Mutational analysis of a minibinder against a bacterial DUF3768 protein

The surface covered by the binder lay across the strands and loops of a bacterial DUF3768 domain-containing protein, where aromatic side chains sat among charged ones. The binder was a helical miniprotein of 85 residues. All structures and outcomes described here were computed, and none was tested experimentally.

Target sequence: MNAVSTNEATGLPVSPPVSVSPGPLRIRQLNDALRTSLGGGRWMLTAGFRALPPRQQVALLQAVRAFDAFDAGNDPWGEHDFGAVEAGGVRVFWKIDCHDPELRSLSADPADPARTVRVLTVMLAEEY

Starting binder sequence: MSLAEKYRRRQRRLIRRARGMSREKRKRAVKNAFLIFFYSREGEPVRDVMERRFGLSLSELLDLLVDDPEEFFRKFREAVEEARR

The two are predicted to dock like this:
């Protein structure tokens, strides 16, 4: 711990890649901000989710905010746009969809919040 | 309608809605829908059968779905029937 073994991370000059595309990393950042309630979009709760007891709804929403179990199987594009959480024996999905500003189609550029309506939906797994 | 038929129609609908998208975006949209299904209560047993019976990982199943949909749905129908037993 005190061996400053994290010094490898702090001892190296950290330069962002010069030609880093903003696409996938930016999309992840925007998705994470919405999921953790930092803003940048809308939350939608399905009728089935809203029918759950209020304490269970709170527990499940807290689990969505805290979700970090992304891996190559469930998040193959690294955008952090889907997950499953469980509380009290109830499984829900949360999913972020990026729409154009008029909600007619997918956003042409999900990395651009001015051209994107980002919606996080929480639904019962059986509703899908 | 059977679960397999439901998801074959969903795959076709997704492709129709994705006209005007790049080929890569269309494939991704189809993969995402089935990824979510395989995490559902209905889909989890189907995925377990497909992985066990055909020796394919989730990633390989999703690749098969977009690379050879007819073979994917042949396996998918078999797995749906087995999961019902």
């Amino acid at each position: 711990m005190n061996a400053v073994s994290t010094n490898e991370a702090t001892g190296l000059p950290v330069s962002p890649p010069v030609s880093v595309s903003p696409g996938p990393l930016r999309i992840r950042q925007l998705n994470d901000a919405l999921r953790t309630s930092l803003g940048g979009g809308r939350w939608m709760l399905t009728a089935g989710f809203r029918a759950l007891p209020p304490r269970q709804q709170v527990a499940l929403l807290q689990a969505v905010r805290a979700f970090d179990a992304f891996d190559a199987g469930n998040d193959p594009w690294g955008e952090h746009d889907f997950g499953a959480v469980e509380a009290g024996g109830v499984r829900v999905f949360w999913k972020i969809d990026c729409h154009d500003p008029e909600l007619r189609s997918l956003s042409a550029d999900p990395a651009d919040p001015a051209r994107t309506v980002r919606v996080l939906t929480v639904m019962l797994a059986e509703e899908y | 309608m059977s679960l397999a038929e439901k998801y074959r129609r969903r795959q076709r609908r997704l492709i129709r809605r994705a006209r005007g998208m790049s080929r890569e975006k269309r494939k991704r949209a189809v993969k995402n829908a089935f990824l979510i299904f395989f995490y559902s209560r209905e889909g989890e047993p189907v995925r377990d059968v497909m992985e066990r019976r055909f020796g394919l990982s989730l990633s390989e199943l999703l690749d098969l779905l977009v690379d050879d949909p007819e073979e994917f749905f042949r396996k998918f129908r078999e797995a749906v029937e087995e999961a019902r037993r």

Each mutant was compared with the parent sequence, the best design up to that point. Mutated residues always belong to the binder, and their contact partners to the target.

The first mutant combined A33K, Y39M and R41Q. In helix 2, the backbones of A33 and Y39 hydrogen-bonded to Y128 and R91, respectively, and Y39 lay against N74, F82 and F93. In helix 3, R41 bonded to the G89 backbone. Carrying these mutations, the binder was predicted to be impaired in binding. It could not be placed reliably, leaving the cause unresolved.

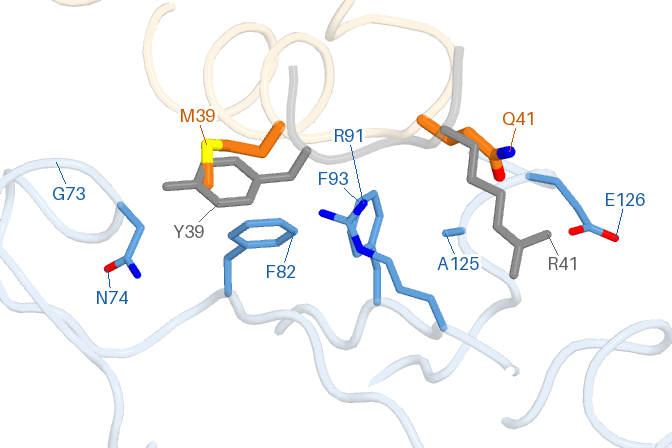
Y39M and R41Q near target N74, F82, R91 and F93, with old side chains gray, new ones orange and target residues blue. In every panel, a dashed line is a polar contact in that particular model; the text goes by what most predictions agree on, which may be fewer bonds.

R28F, K31L and A33W altered helix 2, where R28 and K31 touched W77, R28 formed a salt bridge with E79, and A33 bonded to Y128. The binder was now expected to bind less readily. No dependable pose emerged, but the lost charges or the added bulk at position 33 may have contributed.

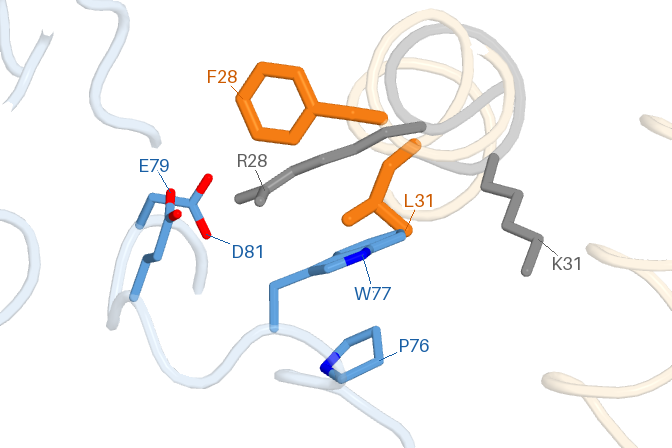
R28F and K31L overlaid on the parent pose, near target W77 and E79.

K31F and L35N replaced helix 2 residues that rested on W77 and N74, respectively. In the computational screen, the pair was predicted to strengthen binding greatly, and this mutant became the parent sequence. The binder shifted, setting F31 against N74, P76 and W77, and N35 against F82. Binder E24 and K27 gained contact with W77 while N32 lost it, and R10 and A33 lost their hydrogen bonds to Y128. A phenyl ring plausibly suited the proline and tryptophan of this loop, although neither mutation was tested alone.

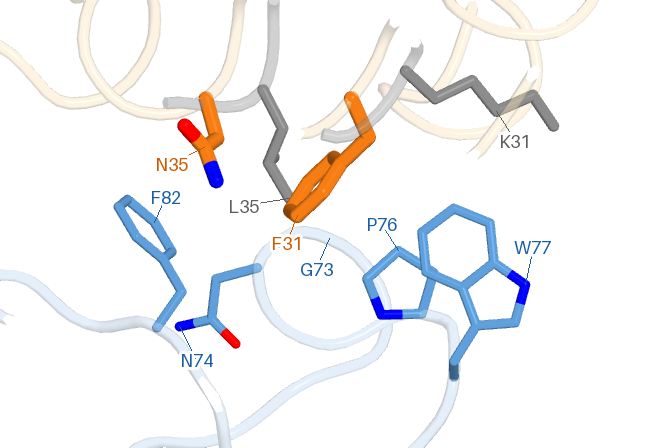
K31F and L35N beside target N74, P76, W77 and F82.

K27V and I36G were examined next. K27 leaned on W77, while I36 nestled among F82, F93, M123, A125 and Y128. Predicted binding was greatly diminished. The pose was uncertain, but glycine would leave that hydrophobic patch unfilled and could destabilize helix 2.

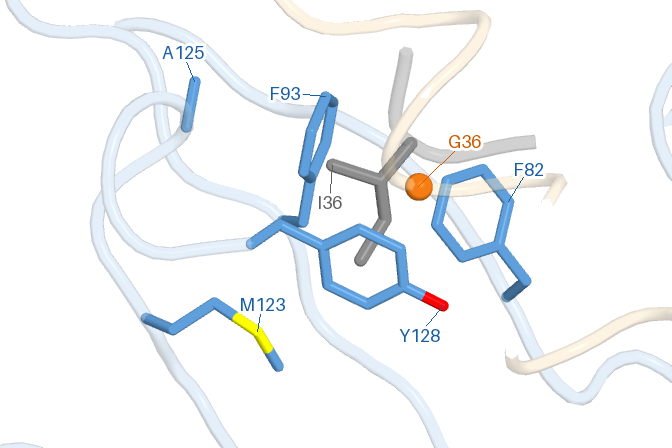
I36G among target F82, F93, M123, A125 and Y128.

R10I and S40Q changed marginal contacts: R10 in helix 1 grazed Y128, and S40, in the loop after helix 2, brushed R91, F93 and A125. With both, the binder was severely impaired in modelled binding and had no well-defined position. Glutamine may have been too large for the space around the serine.

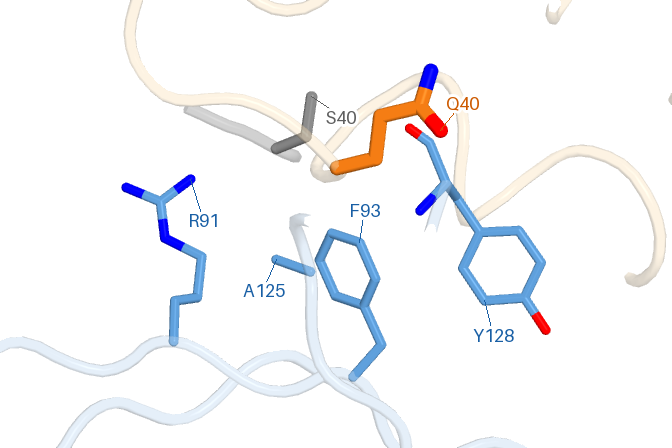
S40Q near target R91, F93 and A125.

R28L and S40E replaced the arginine that met W77 and E79, along with the same lightly engaged serine. The binder was now predicted to bind far less readily. Its contacts could not be assigned, but losing a salt bridge and crowding the loop were both plausible costs.

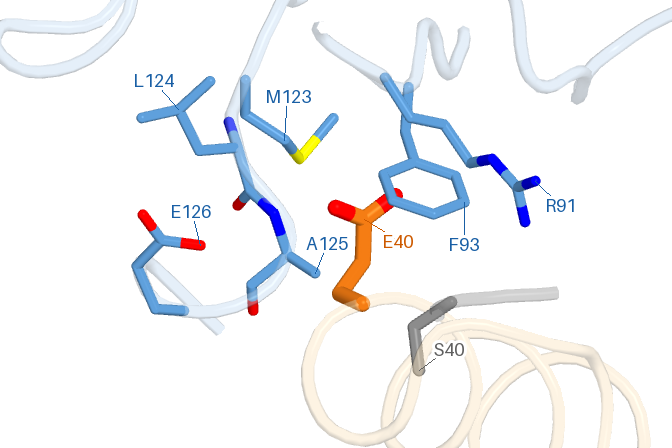
S40E overlaid on the parent pose, near target R91, F93 and A125.

R17L in helix 1 and V30L in helix 2 affected residues without persistent target contacts. The screen predicted much weaker binding. Neither leucine engaged the target steadily, so the contacts did not explain the result.

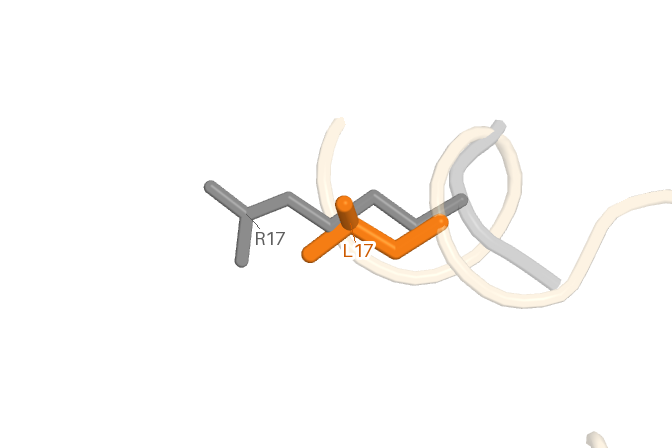
R17L with the parent binder overlaid on the mutant pose, and no target residue near enough to draw.

R28G was examined with L58I. R28 contacted W77 and E79, and L58 in helix 4 touched G73. Computed binding was sharply diminished, with no trustworthy pose. Glycine would remove the salt bridge and might also loosen helix 2.

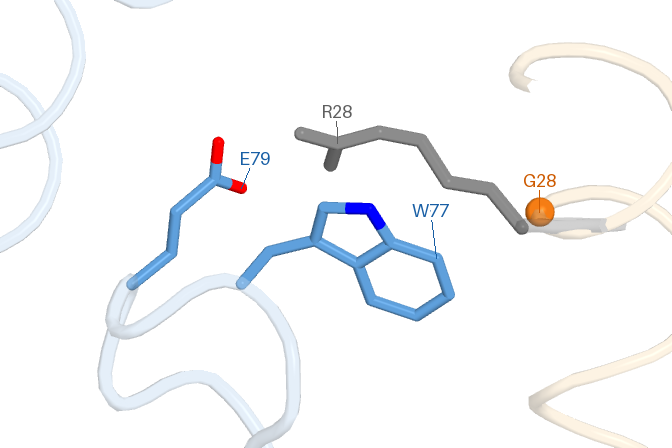
R28G overlaid on the parent pose, beside target W77 and E79.

K27A, Y39F and E44D came together. K27 touched W77; Y39 met N74, F82 and R91, with a hydrogen bond to the N74 backbone; and E44 in helix 3 paired with R91. Carrying all three, the binder was predicted to be greatly impaired in binding. Its placement was unclear, although each mutation trimmed an interacting side chain, and aspartate may have fallen short of R91.

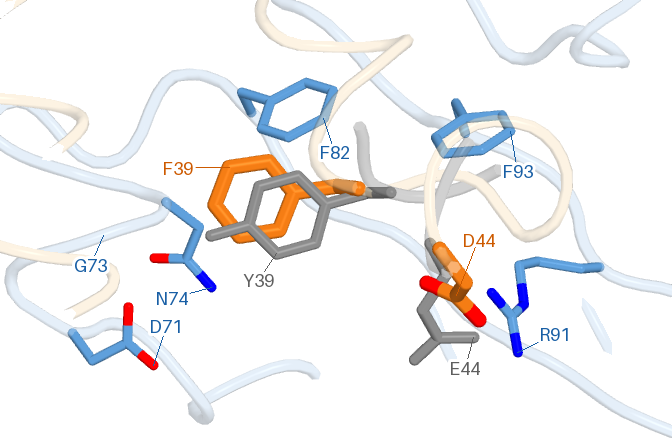
Y39F and E44D overlaid on the parent pose, near target N74, F82 and R91.

F31K, N35Y and Y39F altered the ring lying on N74, P76 and W77, the asparagine on F82, and the tyrosine bonded to N74. The binder was now expected to bind much less readily. In a shifted pose, K31 touched W77 and formed salt bridges with E79 and D81, Y35 met N74, P76 and F82, and F39 met N74, F82 and F93. Binder E24 lost its hydrogen bond to W77, and R28 its contact with that ring. The new salt bridges apparently did not compensate for a poorer fit around the tryptophan.

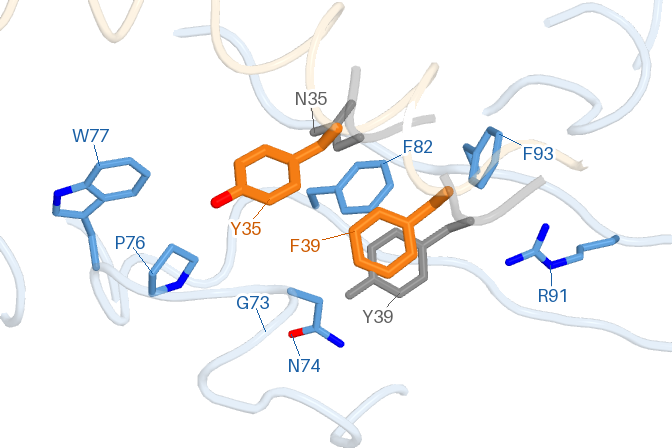
Y39F and N35Y near target N74, P76, F82 and F93.

E24V and I36D replaced a hydrogen-bond partner of W77 and the isoleucine in the hydrophobic patch. In the screen, they were predicted to weaken binding greatly. No arrangement was convincing, but burying a carboxylate among aromatic rings would probably be costly.

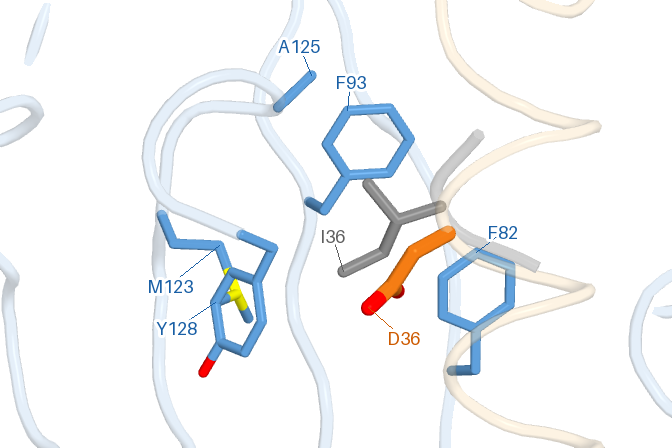
I36D overlaid on the parent pose, among target F82, F93 and Y128.

K27R and F31R were then examined. Both original residues touched W77, and F31 also reached N74 and P76. Modelled binding was greatly diminished, and the pose was unresolved. As with lysine earlier, a flexible cation at position 31 may have been a poor substitute for the ring.

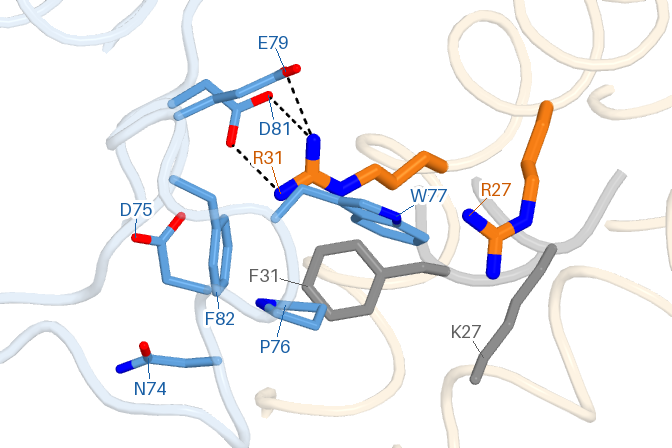
F31R and K27R near target N74, P76, W77 and E79.

E24A, I36L and D48E changed the glutamate bonded to W77, the isoleucine among F82, F93 and Y128, and a helix 3 residue with no lasting contact. Bearing these, the binder was severely impaired in predicted binding and could not be positioned with confidence. Either the lost hydrogen bond or leucine's different branching could have been responsible.

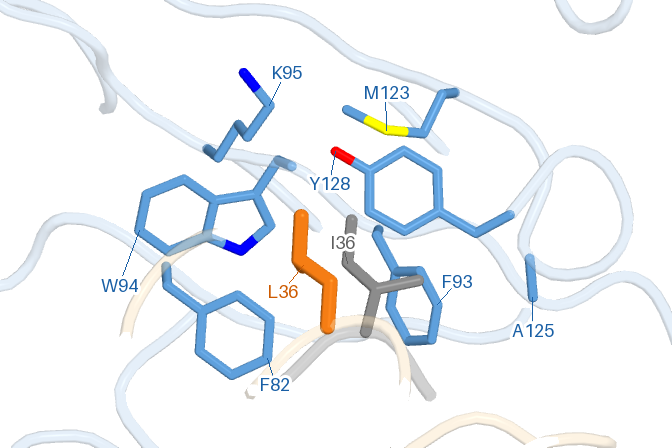
I36L among target F82, F93, M123 and Y128.

Y7F and N32R replaced a helix 1 residue without steady contacts and a helix 2 residue that only skimmed K95. The binder was now predicted to bind more readily, and both mutations entered the parent sequence. R32 formed salt bridges with D81 and D97, hydrogen-bonded to the I96 backbone, and lay along K95 and Y128. Binder L3 also reached A125 and E126, and R41 met R91. Since F7 remained unengaged, arginine was the likelier contributor, its acidic partners apparently outweighing repulsion from K95.

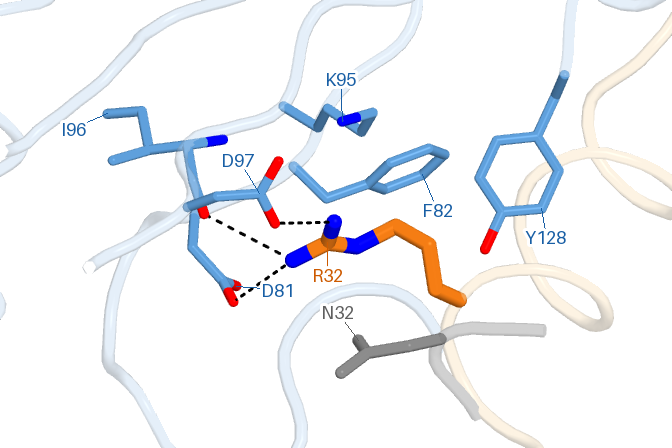
N32R near target D81, K95, I96, D97 and Y128.

K27S and S40D altered residues resting on W77 and F93, respectively. The screen predicted a large weakening of binding and gave no reliable pose. Serine may have been too short to reach W77, and aspartate poorly suited to lie against F93.

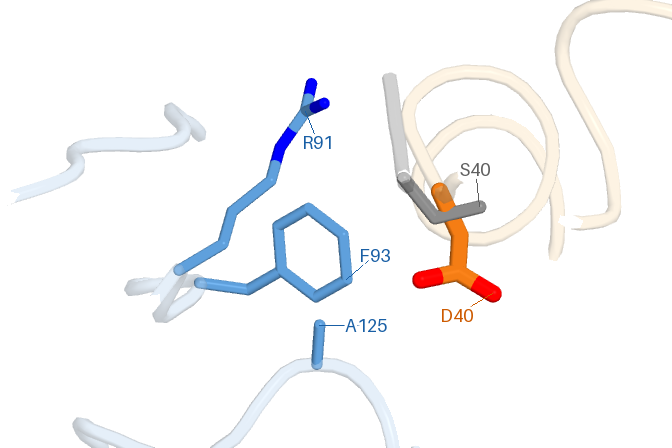
S40D near target R91, F93 and A125.

A33G, Y39L and L62Y were examined together. A33 grazed Y128, Y39 touched N74 and F93 while bonding through its backbone to R91, and L62 in helix 4 had no stable contact. Predicted binding was enhanced, and all three were retained. L39 kept the F93 and R91 interactions, G33 still grazed Y128, and Y62 just reached W77. Binder F31 gained F82, while N35 lost a hydrogen bond to the N74 backbone and I36 lost M123. Smaller side chains may have let helix 2 settle differently, but the contacts did not clearly explain the gain.

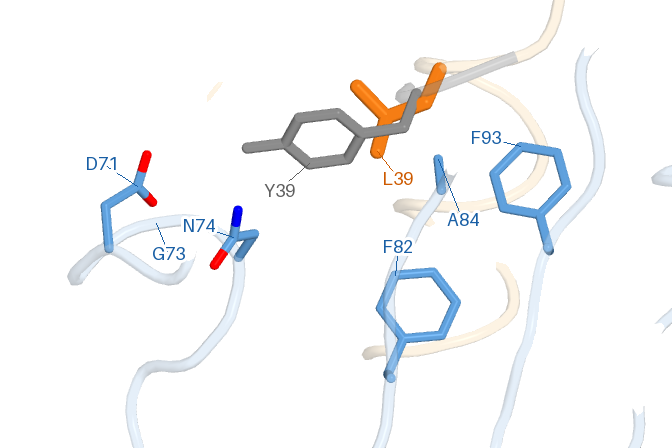
Y39L near target N74, F82 and F93.

This mutant was the best design overall, with predicted binding far stronger than at the start. It carried Y7F, K31F, N32R, A33G, L35N, Y39L and L62Y.

Final binder sequence: MSLAEKFRRRQRRLIRRARGMSREKRKRAVFRGFNIFFLSREGEPVRDVMERRFGLSLSELYDLLVDDPEEFFRKFREAVEEARR

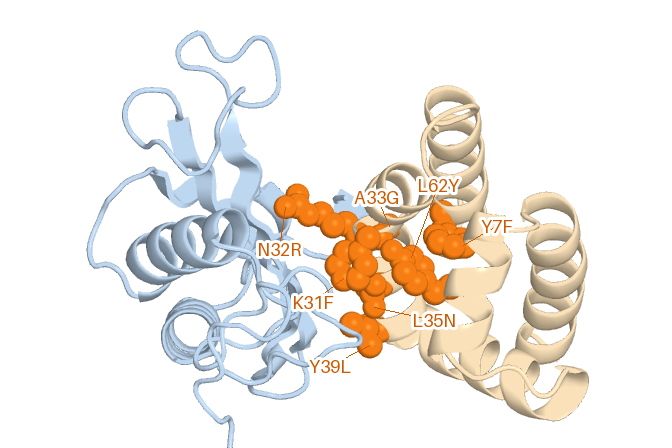
The final complex, with the target pale blue, the binder pale orange and side chains that differ from the start as orange spheres.

Against this target, the predictions favored an interface carried by binder helix 2. They favored phenylalanine at position 31 against target P76 and W77, with binder E24, K27 and R28 around that tryptophan and R28 paired with E79. They also favored arginine at 32 between target D81 and D97, asparagine at 35 on F82, and isoleucine at 36 in the hydrophobic patch. Position 39 needed no aromatic ring, since leucine preserved contact with F93, and the best design kept glutamate at 44 opposite R91. Mutants with a charge at 31 or 36, larger residues at 33 or 40, or replacements at 24, 27 or 28 fared worse. The predictions therefore argue for avoiding such changes, although each was seen only alongside other mutations.